The target is the YchJ-like middle NTF2-like domain-containing protein from Fusobacterium.

Target sequence: MSNPKTALELMKARYEAYTKGNIEFIKNTHDPKTAKGIDWKEAEEWSKNSKWLGLEIVETIAGTQFDKEGIVEFKARYVDLISGEEVVHHERSYFVKKGRHWYYKGWLPIK

Starting minibinder sequence: SELEKLKDDEEDFNDDFESFEEVAEDVHALAKKGKLTKKQLAAHYKNYDDFLKSAGKLLKRLKKVGSKAPNPEKIIKNVFEKLAIAGKLVKV

Computed backbone of the complex, before any changes:
Amino acid sequence: MSNPKTALELMKARYEAYTKGNIEFIKNTHDPKTAKGIDWKEAEEWSKNSKWLGLEIVETIAGTQFDKEGIVEFKARYVDLISGEEVVHHERSYFVKKGRHWYYKGWLPIK
Amino acid sequence: SELEKLKDDEEDFNDDFESFEEVAEDVHALAKKGKLTKKQLAAHYKNYDDFLKSAGKLLKRLKKVGSKAPNPEKIIKNVFEKLAIAGKLVKV
Repeated sequence: MSNPKTALELMKARYEAYTKGNIEFIKNTHDPKTAKGIDWKEAEEWSKNSKWLGLEIVETIAGTQFDKEGIVEFKARYVDLISGEEVVHHERSYFVKKGRHWYYKGWLPIK
Repeated sequence: SELEKLKDDEEDFNDDFESFEEVAEDVHALAKKGKLTKKQLAAHYKNYDDFLKSAGKLLKRLKKVGSKAPNPEKIIKNVFEKLAIAGKLVKV
């Protein structure tokens, strides 16, 4: 898997990682300045206890191969395998580029 | 501490050089194909300017830290080597 060159490519790669339970990739692509306090075991359980149904890109702002910041708003749909309920995870995600690599930094309010 | 800030400024400098270098590679490839846009060229110059600012910040920090800086000659050599490389790469 090649190194994502855009914020959108990274967001899609992180979605793929969640569908496969690859939390190592999630950790490695999270900006360490905002990763403090994340319960990675809980994240892994969420990933593995979900039947992922798909990803919808709502909006992208900047985040091109020529930018150092980007925003991707998306909806990820899944079935919670414990409850059987279908859930929509809606997030406006903020990404930053450091060196040659994009990192997830956090989320922003949805308008 | 000032030593921690020096380390942070050095990391930022190296990151900004790497970002500039990657964009410059893409810009030169597009220019060779006759496909470079004015917006992409402007982004290229912005990345160069960011790099220059982080180089200046690092050198100012190094002067402020003074004799407490470990291996200041290595930092200075790295800065001037990368300034020379960037000066060649910025030209399209």

All structures and mutational effects described here were computed, and none was measured experimentally.

The Asp15→Ser mutant ranked far worse than the starting binder. Asp15, in the binder's first helix, had rested against Lys98 and Gly99 of the target, and with serine the model found no reliable arrangement of the complex. The shorter side chain may have covered too little of this surface. The starting design remained the parent sequence.

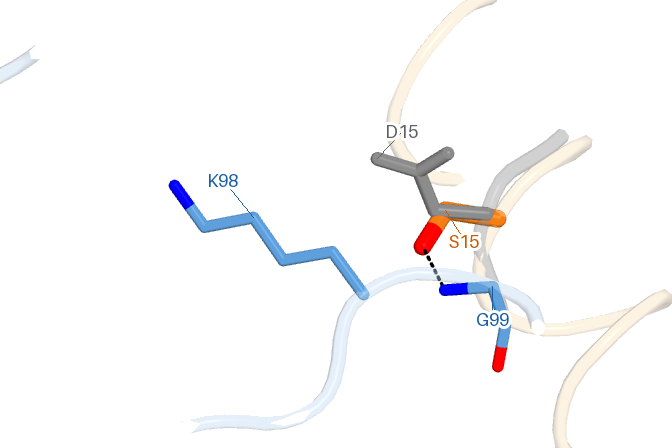
Asp15→Ser beside target Lys98 and Gly99, with the old side chain in gray, the new one in orange and target residues in blue. Here and below, any dashes link polar atoms that lie close in one sampled model; a bond that most other predictions lack is treated as absent in the text.

Asp15→Asn/Glu22→Asp was a better predicted binder. Asn15 preserved the contacts with target Lys98 and Gly99 and added a backbone-to-backbone hydrogen bond with Gly99. Two turns along the helix, Glu22 had formed a salt bridge with target Lys97 and lain against Arg100, whereas Asp22 paired with Lys5, Lys97 and Arg100 together. The binder's Asp26 lost a hydrogen bond to target Gln65. The shorter acid appeared well placed among three positive charges, although either mutation could have supplied the gain. Both entered the parent sequence.

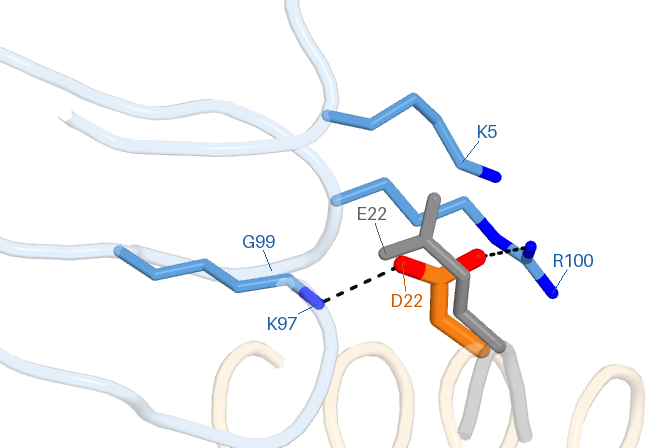
Glu22→Asp among target Lys5, Lys97, Gly99 and Arg100.

Asp22→Met was predicted to diminish binding sharply and was discarded. Methionine carries no charge to replace the three salt bridges of Asp22, which probably explains why the binder could no longer be placed with confidence.

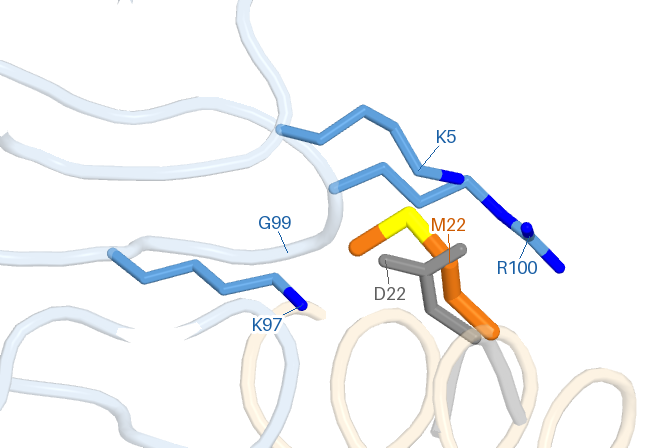
Asp22→Met, overlaid on the parent pose, with target Lys5, Lys97, Gly99 and Arg100.

Ser19→Thr/Ala43→Met ranked far below the parent sequence. In the first helix, Thr19 kept serine's hydrogen bond to the backbone of target Gly99 and also touched Lys68. In the second, Ala43 had only grazed target Phe66, while Met43 lay against both Phe66 and Asp67. However, the binder's Asn47 lost its hydrogen bond to the Phe66 backbone, and its Asp50 no longer packed against Lys68. The added bulk may have displaced the second helix, so that new contacts came at the expense of existing ones.

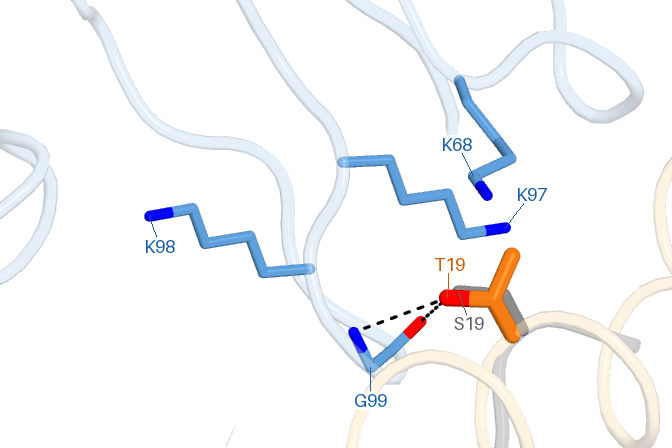
Ser19→Thr near target Lys68, Lys97, Lys98 and Gly99.

By the model, Asp22→Arg/Ala43→Gly was much less likely to bind, and no dependable complex emerged. Arginine put a positive charge where aspartate had paired with the target's Lys5, Lys97 and Arg100, making repulsion a plausible cause. Glycine may also have loosened the second helix beside target Phe66.

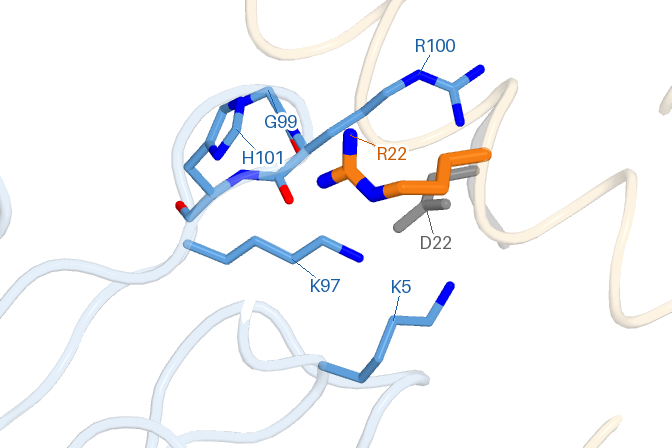
Asp22→Arg, overlaid on the parent pose, with target Lys5, Lys97, Arg100 and their neighbors.

Asp16→Trp/Asp26→Tyr was computed to be highly unfavorable. In the parent's first helix, Asp16 formed a salt bridge with target Lys68, and Asp26 lay against Phe66. The mutant had no well-defined binding position. Replacing two small acids with aromatic rings could have both crowded the interface and weakened its attraction to the basic target surface.

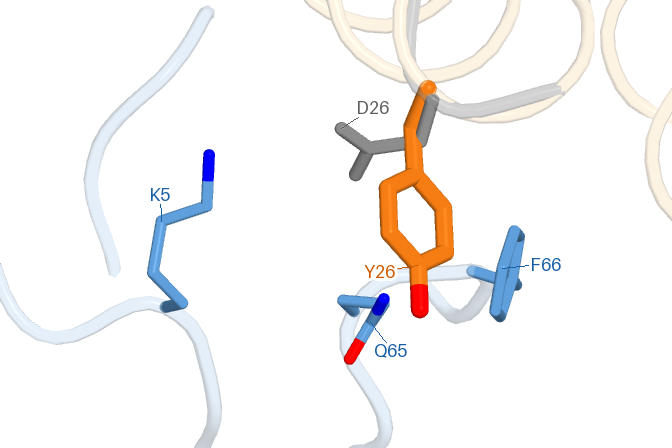
Asp26→Tyr, overlaid on the parent pose, with target Lys5, Gln65 and Phe66.

Asp16→Asn/Asn47→His ranked worse than the parent sequence. The salt bridge from position 16 to target Lys68 became a neutral hydrogen bond. On the second helix, His47 leaned against Lys68 and lacked the hydrogen bond that Asn47 had made to the target backbone at Phe66. Both positions still touched the target, but either altered interaction could account for the decline.

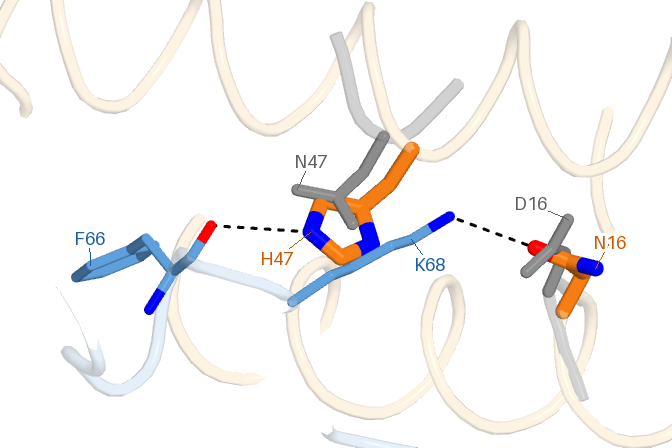
Asp16→Asn/Asn47→His beside target Phe66 and Lys68.

Asn47→Val gave a much poorer predicted binder, whose placement on the target was uncertain. Valine has no side-chain group able to hydrogen-bond to the backbone of target Phe66, and its branched shape suits a helix only moderately. This single mutation suggested that the asparagine's polar contact helped to anchor the second helix.

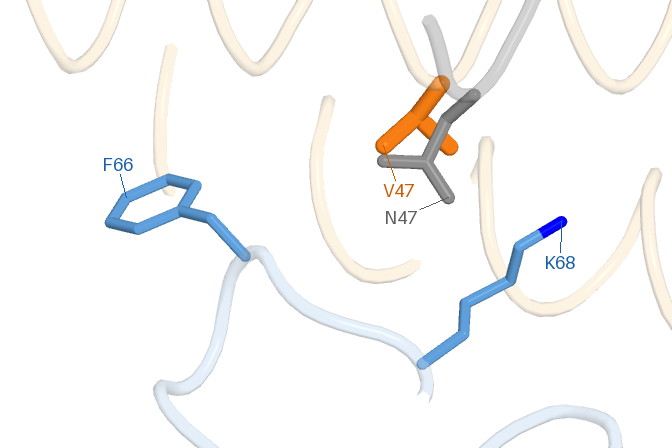
Asn47→Val near target Phe66 and Lys68.

Asp22→Gln/Gln40→Tyr also ranked far worse and yielded no trustworthy complex. Glutamine at position 22 could offer hydrogen bonds to the target's basic cluster, but no salt bridges. Tyrosine placed a large ring where Gln40, in the second helix, had met target Phe66. The loss of charge was consistent with the Met22 result, though the tyrosine may have contributed.

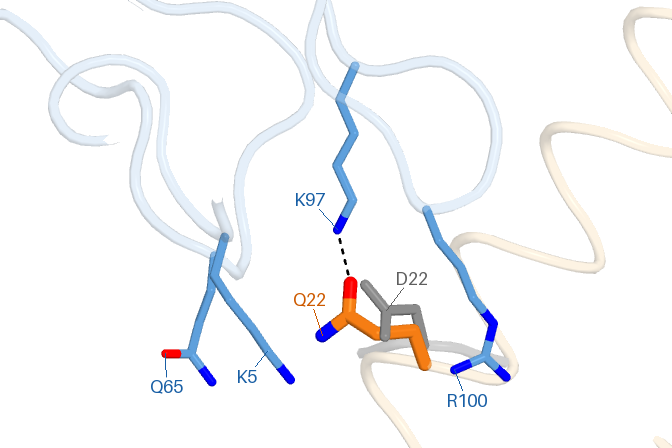
Asp22→Gln with target Lys5, Gln65, Lys97 and Arg100.

Asn15→Leu/Ser19→Met was predicted to diminish binding greatly. Leu15 still lay against target Lys98 and Gly99, and Met19 reached Lys68, Lys97 and Gly99. Yet both positions lost their hydrogen bonds to the Gly99 backbone, and the binder's Asn47 lost its bond to Phe66. Broader nonpolar contact apparently could not compensate for a close polar fit to the target's loops.

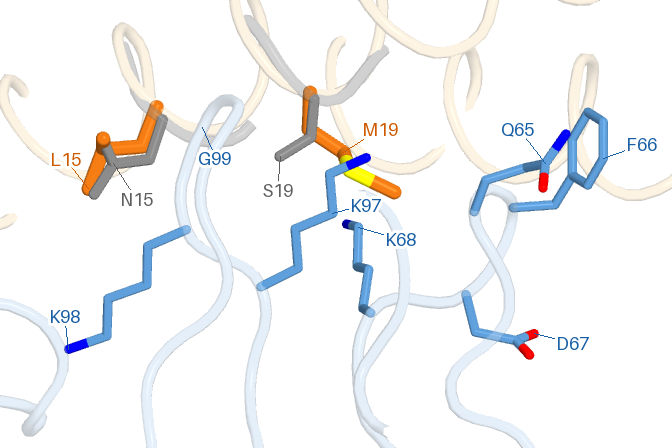
Asn15→Leu/Ser19→Met with target Phe66, Lys68, Lys97, Gly99 and neighboring residues.

Val27→Pro proved strongly unfavorable in the calculations. Val27 had contacted target Phe66 from the first helix, and the mutant could not be positioned reliably. Proline lacks the backbone NH needed for helical hydrogen bonding, so it probably distorted the helix that carried most of the interface.

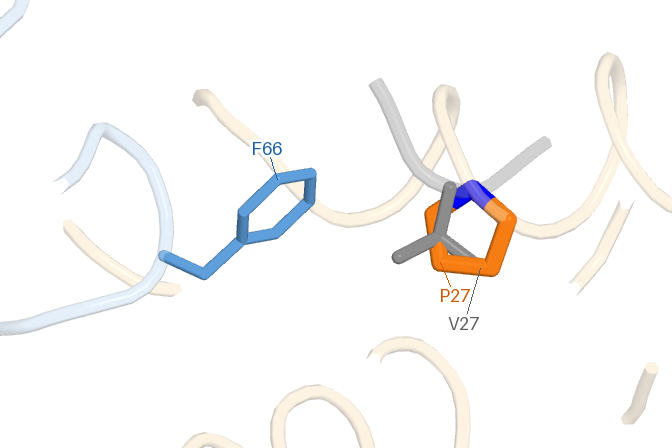
Val27→Pro, overlaid on the parent pose, beside target Phe66.

Asp22→Gln/Ala43→Arg was far less likely to bind, according to the model, which settled on no convincing complex. The charge that paired with target Lys5, Lys97 and Arg100 was again removed. In addition, a long, positive side chain replaced the small alanine at the edge of target Phe66, so the two effects could not be separated.

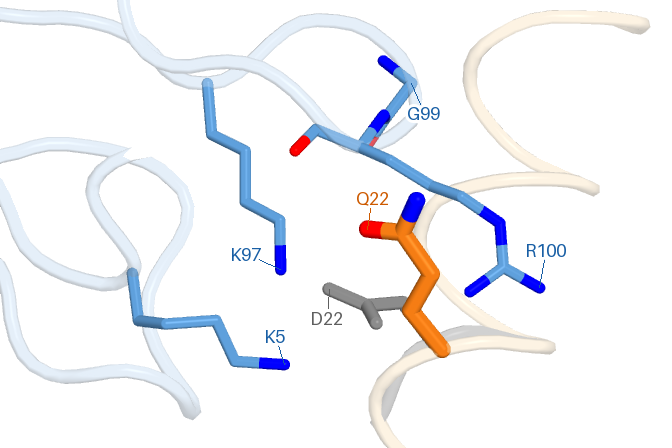
Asp22→Gln, overlaid on the parent pose, with target Lys5, Lys97, Gly99 and Arg100.

Glu25→Tyr/Gln40→Phe ranked far worse, with the binder's position left unresolved. Tyrosine removed the acid in the first helix that had formed a salt bridge with target Arg100. Phenylalanine might seem a natural partner for target Phe66, but there may have been too little room for it. As with Tyr40, however, the ring was tested only alongside the loss of an acid.

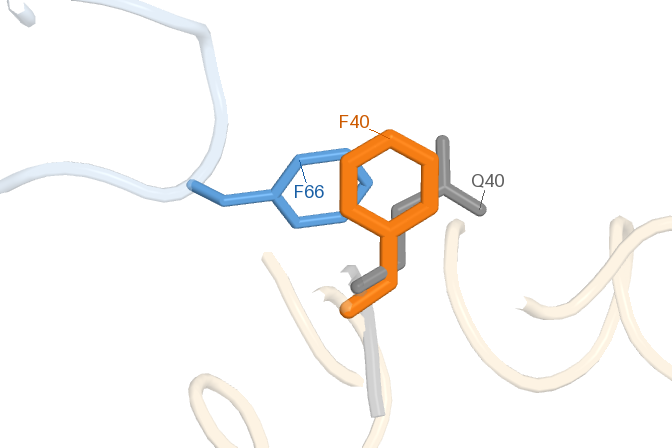
Gln40→Phe beside target Phe66.

Glu25→Leu on its own was a poorer predicted binder and was not retained. Leucine made no persistent contact with the target, so the salt bridge to Arg100 went unreplaced, and the binder's Asp22 also lost its pairing with target Lys5. Position 25 thus seemed to contribute through its charge.

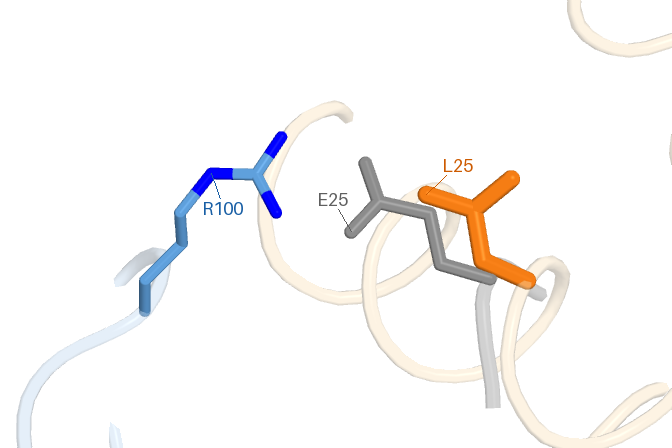
Glu25→Leu near target Arg100.

Gln40→Val/Phe80→Tyr was predicted to boost binding. Val40 kept the contact that glutamine had made with target Phe66, now through a compact, nonpolar side chain suited to an aromatic surface. The binder's Asp26 also regained a salt bridge with target Lys5 that had been present in the starting design. Position 80, in the third helix, had no lasting target contact as either residue. Valine was therefore the more obvious source of the gain, although an indirect effect of tyrosine could not be excluded. Both mutations were carried into the parent sequence.

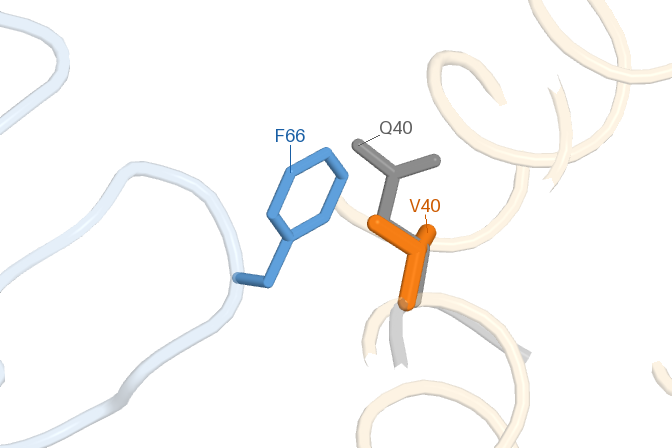
Gln40→Val beside target Phe66.

Val23→Ile ranked better than this new parent sequence and was kept. From the first helix, valine had touched only target Phe66, whereas isoleucine reached both Phe66 and Lys97. The binder's Ser19 and Asp22 also gained packing against Lys97, and Val27 against Phe66. One extra methylene group appeared to fill the space between the ring and the lysine side chain, letting the helix sit more snugly.

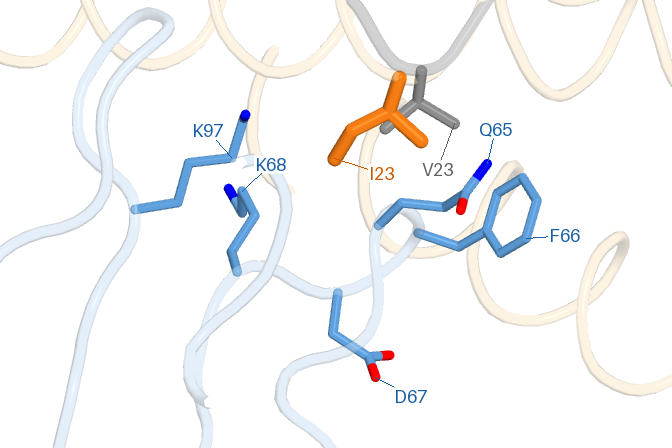
Val23→Ile with target Gln65, Phe66, Asp67, Lys68 and Lys97.

The best design overall carried Asp15→Asn/Glu22→Asp/Val23→Ile/Gln40→Val/Phe80→Tyr. It ranked far above the starting binder, and its interface was predicted with confidence.

Final sequence: SELEKLKDDEEDFNNDFESFEDIAEDVHALAKKGKLTKKVLAAHYKNYDDFLKSAGKLLKRLKKVGSKAPNPEKIIKNVYEKLAIAGKLVKV

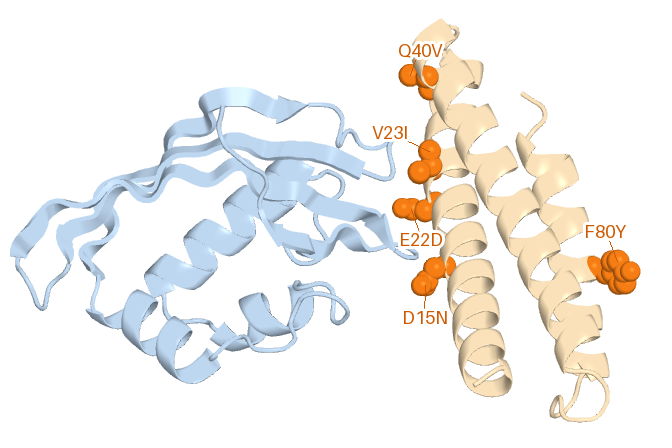
The final complex, with the target in pale blue, the binder in pale orange and the mutated side chains as orange spheres.

The predictions favored a binder that met the target's basic residues with acids. In the final design, Asp22 paired with target Lys97 and Arg100, Glu21 and Glu25 with Arg100, Asp26 with Lys5, and Asp16 and Asp50 with Lys68. Around target Phe66, the model favored moderately sized aliphatic side chains, namely the binder's Ile23, Val27, Leu30 and Val40. Small polar residues completed the fit, with Asn15 and Ser19 hydrogen-bonded to the target backbone at Gly99, and Asn47 to the backbone at Phe66.

The changes to avoid, by these predictions, were removing the charge at binder position 22 or 25, shortening residue 15 to serine, replacing Asn47 with a nonpolar residue, and putting proline into the first helix. Bulky side chains at positions 16, 19, 26, 40 and 43 also accompanied much lower rankings, although each was tested only together with another mutation.